# A helical minibinder against an IS3 family transposase

The target, from a bacterial IS3 family transposase: MPSYSEERKASVLKKMLPPHNQSVAEVSREEGISDATLYNWRTQAKQQGSPVPGSGKTSDQWSAEAKLAVVIETAALNESELSQYCREKGLYPEQVKEWKAACIQGQLLEVERRQQDREQARKDKKRIKALERERHRKEKALAETAAT

The starting binder, 68 residues long: SRERRRKVLDLIYIAAQNLRRQMGPDRAVRLLKRYVRSREELEELRRLAEREGEPTTVYDIALERFDQ

The two are predicted to dock like this:
Amino acid sequence: MPSYSEERKASVLKKMLPPHNQSVAEVSREEGISDATLYNWRTQAKQQGSPVPGSGKTSDQWSAEAKLAVVIETAALNESELSQYCREKGLYPEQVKEWKAACIQGQLLEVERRQQDREQARKDKKRIKALERERHRKEKALAETAAT
Amino acid sequence: SRERRRKVLDLIYIAAQNLRRQMGPDRAVRLLKRYVRSREELEELRRLAEREGEPTTVYDIALERFDQ
């Protein structure tokens, strides 16, 4: 199975992404590339926040800080303003919307997780105290036996 | 508008909390200094953190440094 060049991968991915939005099945027929490969490429592109160019070099462009800055700067933009922002920055509106949604969902899950962690810590503290009382009782019992 | 600014402040809060967790307080404070426009906004974000049971550290630091 020959590997595909990054240039070939980029060309094919653009067909499945805005503004073209071709289906995986349609692109698979046109390019002779398996559905599985195309799904993997699309998933990788979404995770990178860029269609293809720089997929292996995304750290500077897609750092958490950079993504959050984009989310803030686009927070109050309408669809037309968002489209213009994305064109100027080399982004896709759908990836910015995905980042915003993930940012919001991640905060909700983190608050819930921290509540669960606090509850678990409280249970652990009670268990530790119970074990300490049990150990103290055994130490007292051993001391009494040795004195006999 | 006020409604638009409220949406922006909500996302600034979420972004600052994410940065604090992922990269530490210094980067979150830097983000706050860049995007918050007034002391009142920082105090509102601190109150939001208190309501959610989140640390207020980055907002306290940003408030200390606001007029510097």

The site was mostly helical, with a nonpolar patch around target L68, V71, I72 and I104, bordered by charged residues such as E65, E73 and R114. Binder helix 1 lay along the patch, helix 2 faced E65 through E73, and helix 3 and the following loop reached Q107 and R114.

All structures and outcomes here came from a structure prediction model, and real binding may differ. Each step added mutations to the running best, initially the starting binder.

## Helices 1 and 2 around target I72

Step 1 was K7V/Y35K. Binder K7 grazed target A75, while Y35 packed on I72 and E73 and hydrogen-bonded to E73. The variant's predicted engagement with the target faded, and it could not be placed reliably. Lysine may have been a poor substitute for the ring covering I72, though K7V could have contributed.

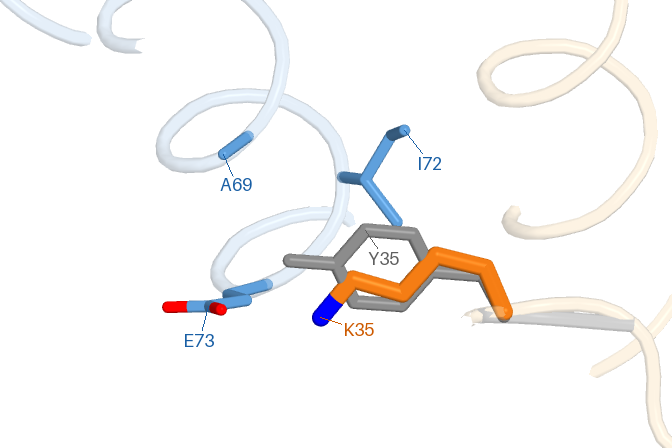
Y35K overlaid on the earlier pose near A69, I72 and E73, with the old side chain gray, the new one orange and target residues blue. Dashes in these pictures mark polar contacts in a single prediction; the text counts only contacts that most of the models share.

Step 2, K7P/A15E, changed K7 again, along with A15, which sat against target L68 and I72. Predicted affinity decreased, and the binding mode became uncertain. Either mutation was a plausible cause, since proline disrupts helices and glutamate is costly to bury against nonpolar side chains.

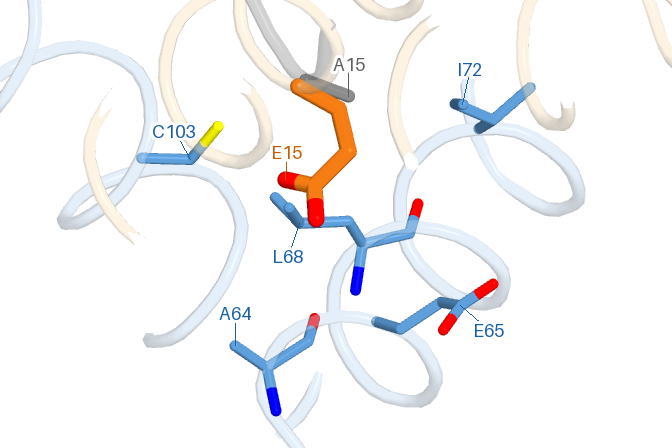
A15E overlaid on the earlier pose near target E65, L68 and I72.

Step 3 was V8A/R27N. Binder V8 brushed target I72, A75 and A76, and R27 formed a salt bridge with E65. This binder greatly underperformed the running best in the model, with no dependable pose. Losing the charge pair may have mattered, as may the smaller side chain at position 8.

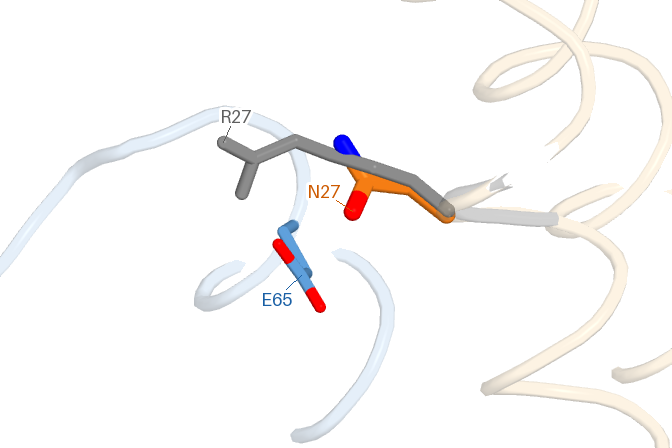
R27N overlaid on the earlier pose beside target E65.

Step 4, Y13W/R30Q, altered two residues in only light contact, Y13 with target Q107 and R30 with E65. It left predicted binding essentially unchanged and was not kept. W13 packed on Q107, but binder E52 lost its hydrogen bond to that residue, and Q30 made no lasting contact. Gain and loss may have cancelled.

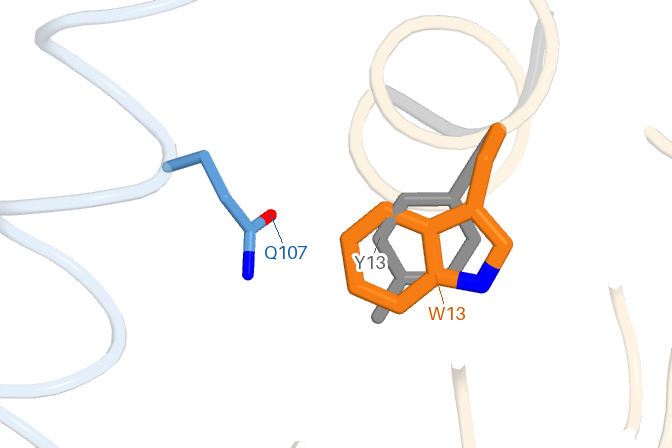
Y13W beside target Q107.

## Helix 1 and the nonpolar patch

Step 5 was I14N/L19N. Binder I14 rested on target C103, I104 and Q107, and L19 on E65 and L68. Modelled binding was sharply diminished, leaving no credible pose. Small polar amides probably could not replace the nonpolar packing at one or both positions.

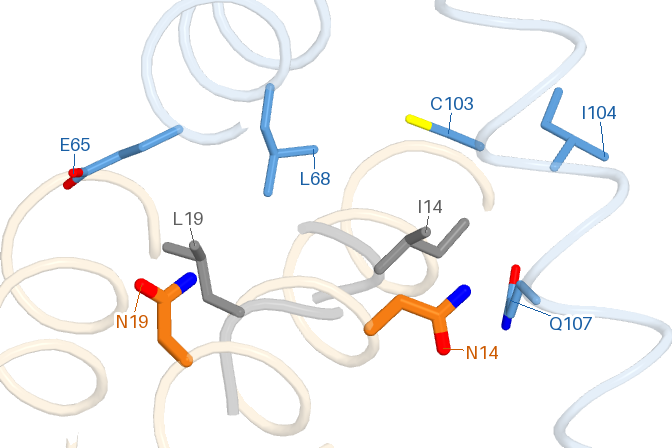
I14N/L19N with target E65, L68, C103, I104 and Q107.

Step 6, I12M/Q22L, changed I12, which packed on target I72, and Q22, which just reached A64. In silico, the pair raised affinity substantially and became the running best. M12 and L22 kept the same partners, while binder L31 gained target A69 and L11 lost K100. Flexible methionine may have let the helices settle better, but these modest shifts did not explain so large a gain.

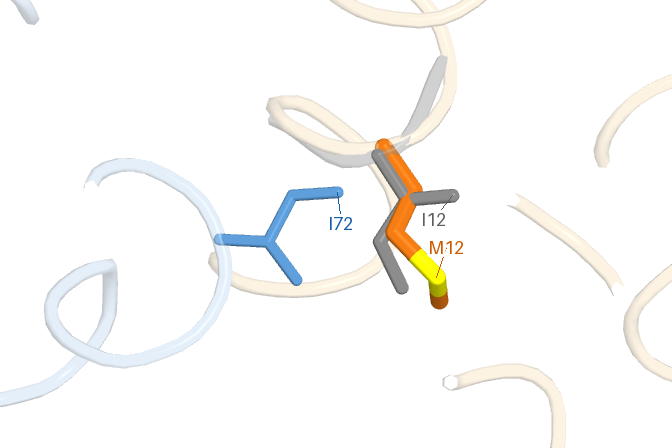
I12M beside target I72, with the old binder overlaid on the new pose.

## The acidic rim and the packing beside it

Step 7 was R4M/R34Q. Binder R4 packed on target A76, hydrogen-bonded to its backbone and formed a salt bridge with E81; R34 paired with E73. Predicted engagement faded markedly, and no trustworthy pose emerged. Both salt bridges were removed, but this step could not show whether that was the cause.

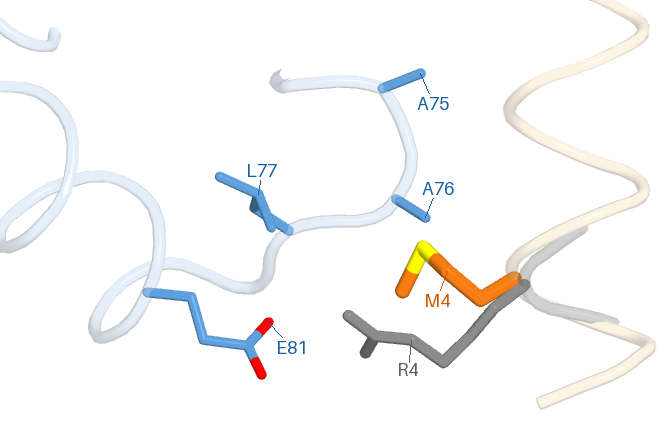
R4M overlaid on the earlier pose near target A76 and E81.

Step 8, I14F/R34V, replaced I14, then against target C103 and I104, and the E73 partner R34. Predicted affinity was maintained, and the running best stayed. F14 packed on I104 and Q107, V34 had no stable contact, and binder R21 gained a hydrogen bond to the G106 backbone. The E73 salt bridge thus seemed dispensable, at least alongside F14.

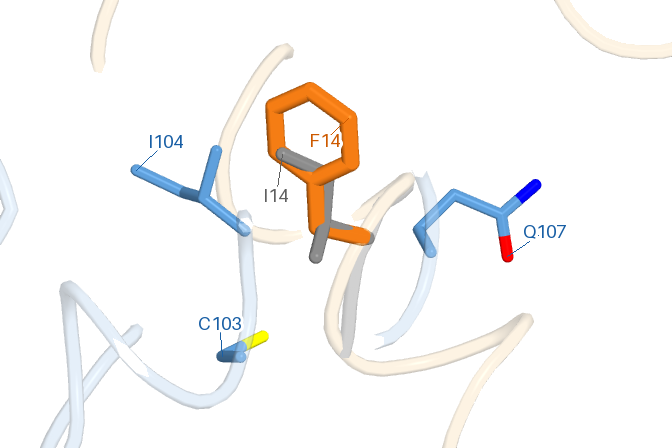
I14F near target C103, I104 and Q107, with the old binder overlaid on the new pose.

Step 9 was R27E/L31M. Binder R27 paired with target E65, and L31 lay on A69 and I72. The variant was predicted to underperform the running best by far, and its position was unresolved. Glutamate facing E65 probably turned attraction into repulsion, although L31M may have added to the cost.

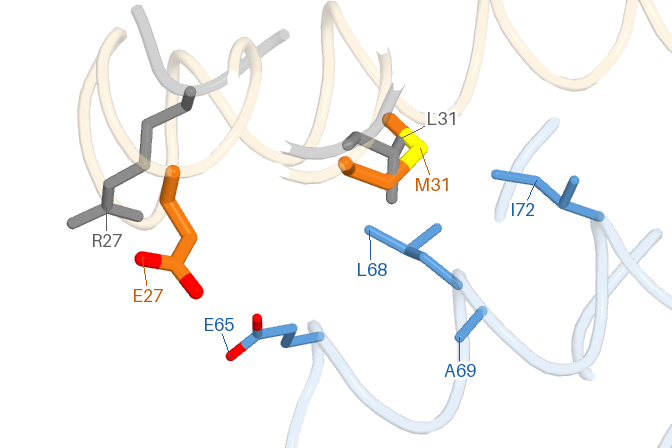
R27E/L31M with target E65, L68, A69 and I72.

Step 10, L22M/L31M, repeated the mutation at L31 and changed L22, which skimmed target A64. It weakened predicted binding. Yet M22 packed on A64, and M31 added L68 to A69 and I72, so the contacts did not explain the decline. That L31M allowed a pose here pointed to R27E as the larger problem in step 9.

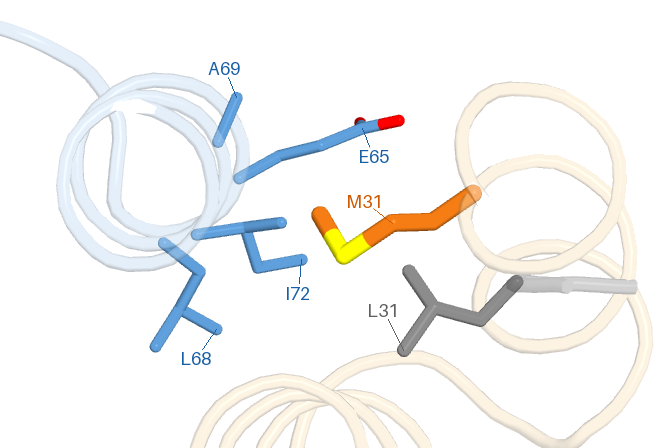
L31M among target L68, A69 and I72.

## Helix 2 over target A69, I72 and E73

Step 11 was L19N/Y35R. Binder L19 touched target E65 and L68, while Y35 covered A69, I72 and E73 and hydrogen-bonded to E73. Computed binding was greatly diminished, with no reliable placement. Arginine could in principle pair with E73, but both mutations gave up nonpolar surface, which probably mattered more.

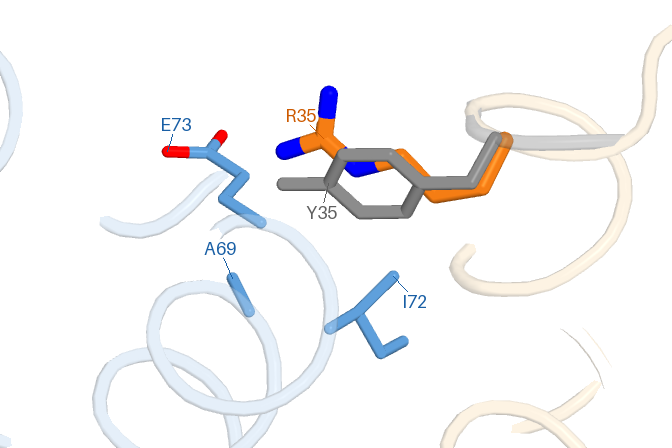
Y35R overlaid on the earlier pose near target A69, I72 and E73.

Step 12, R4Y/Y35W, replaced R4 at target A76 and E81, and Y35 over A69, I72 and E73. In silico, it lowered affinity steeply and left the pose in doubt. Tryptophan is aromatic too, but bulkier and without tyrosine's hydroxyl, so it may have fitted poorly; R4Y could also have been responsible.

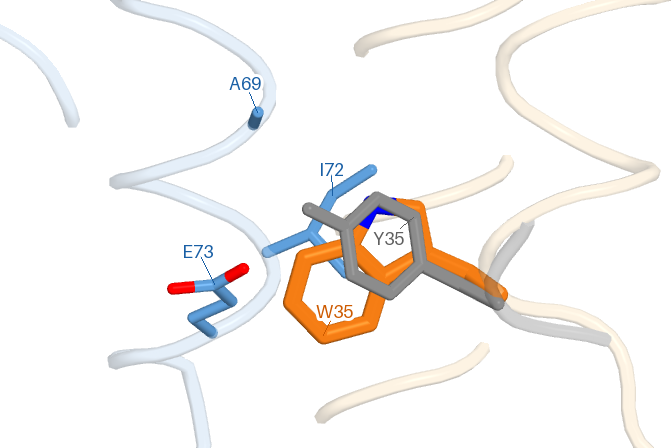
Y35W overlaid on the earlier pose near target A69, I72 and E73.

Step 13, L31F/Y35W, enlarged two binder residues that both rested on target A69 and I72. Predicted engagement faded severely. F31 packed on L68 and I72, and W35 kept its neighbours but lacked the hydrogen bond to E73. The binder shifted, pulling I14 off target C103, A15 off I72 and L19 off E65. The bulkier rings probably pried helix 1 out of place.

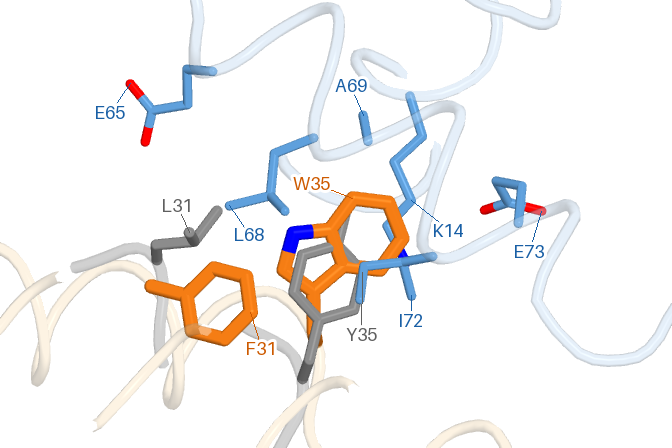
L31F/Y35W with target L68, A69, I72 and E73.

## From target A76 across to R114

Step 14 was R4N/R30K. Binder R4 still engaged target A76 and E81, whereas R30 had no consistent partner. Predicted affinity increased, and this became the running best. N4 kept only the packing on A76, K30 stayed free, and binder N18 gained contact with L68. R4's polar bonds were evidently unnecessary, though the source of the gain was unclear.

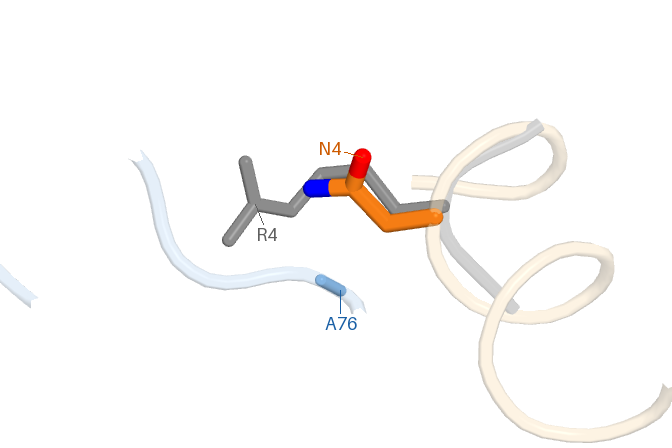
R4N beside target A76, with the old binder overlaid on the new pose.

Step 15 was N18M/E54M. Binder N18 packed on target L68 and C103 and hydrogen-bonded to the C103 backbone; E54 touched V111 and formed a salt bridge with R114. The variant outperformed the running best in the model and replaced it. M18 packed on L68 and C103, M54 spread across E110, V111 and R114, and binder V8 settled onto A75. Nonpolar packing apparently outweighed the lost polar bonds, though neither mutation was tested alone.

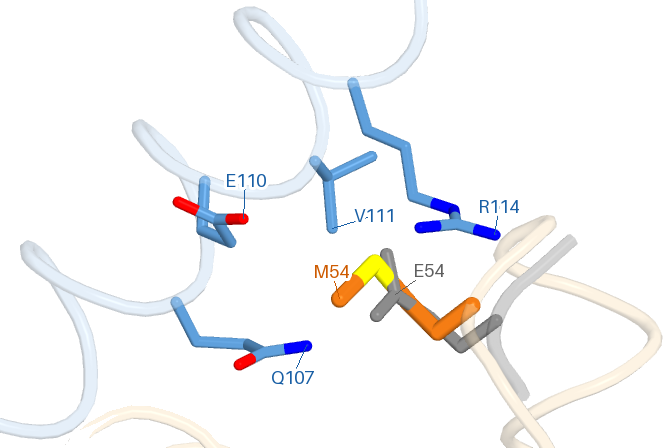
E54M near target E110, V111 and R114.

Step 16, N4R/L11D, restored arginine in place of N4, which touched target A76, and changed L11, which nestled against V71, A75 and I104. It drastically weakened predicted binding, no convincing pose remained, and it was dropped. Since earlier designs had docked with R4, the likelier cause was aspartate's charge in a nonpolar pocket.

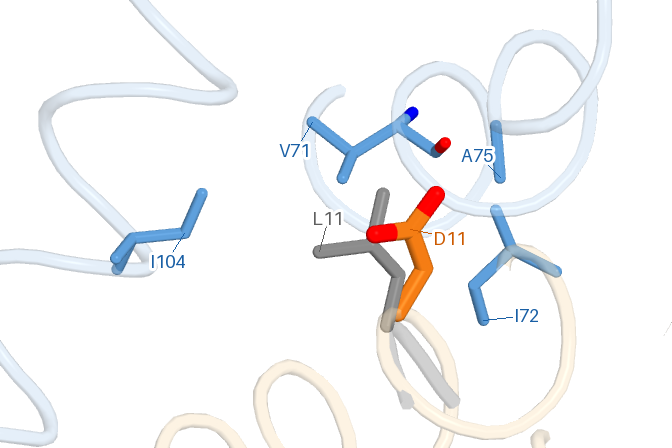
L11D overlaid on the earlier pose near target V71, A75 and I104.

## The interface as a whole

The best design came from step 15 and carried R4N/I12M/N18M/Q22L/R30K/E54M. It was predicted to bind far better than the starting binder, with a confidently modelled interface.

Its sequence: SRENRRKVLDLMYIAAQMLRRLMGPDRAVKLLKRYVRSREELEELRRLAEREGMPTTVYDIALERFDQ

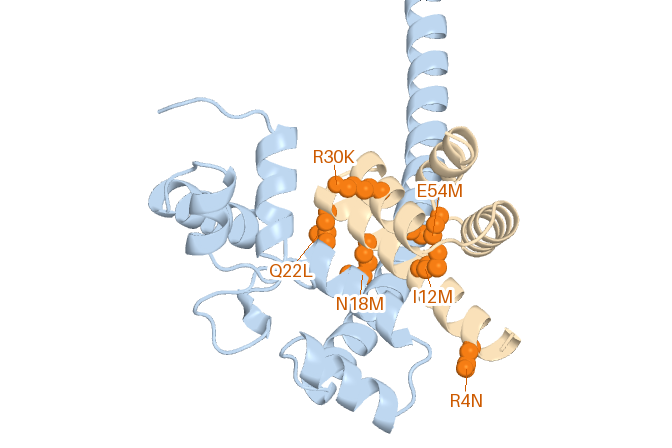
The final complex, with the target pale blue, the binder pale orange and side chains differing from the start as orange spheres.

Mutations always came in pairs, so preferences at single positions remained inferences. The predictions favored a nonpolar face on binder helix 1, with L11, M12, I14, A15, M18 and L19 covering target L68, V71, I72, C103 and I104. On helix 2 they favored a positive R27 opposite target E65, and L31 and Y35 over A69 and I72, with the tyrosine hydroxyl available to E73. In the loop, M54 suited the surface around target V111, while the salt bridges from binder positions 4, 34 and 54 appeared expendable.

The predictions argued against charged or small polar residues on the nonpolar face, proline within helix 1, an acid facing target E65, and larger rings at binder positions 31 and 35.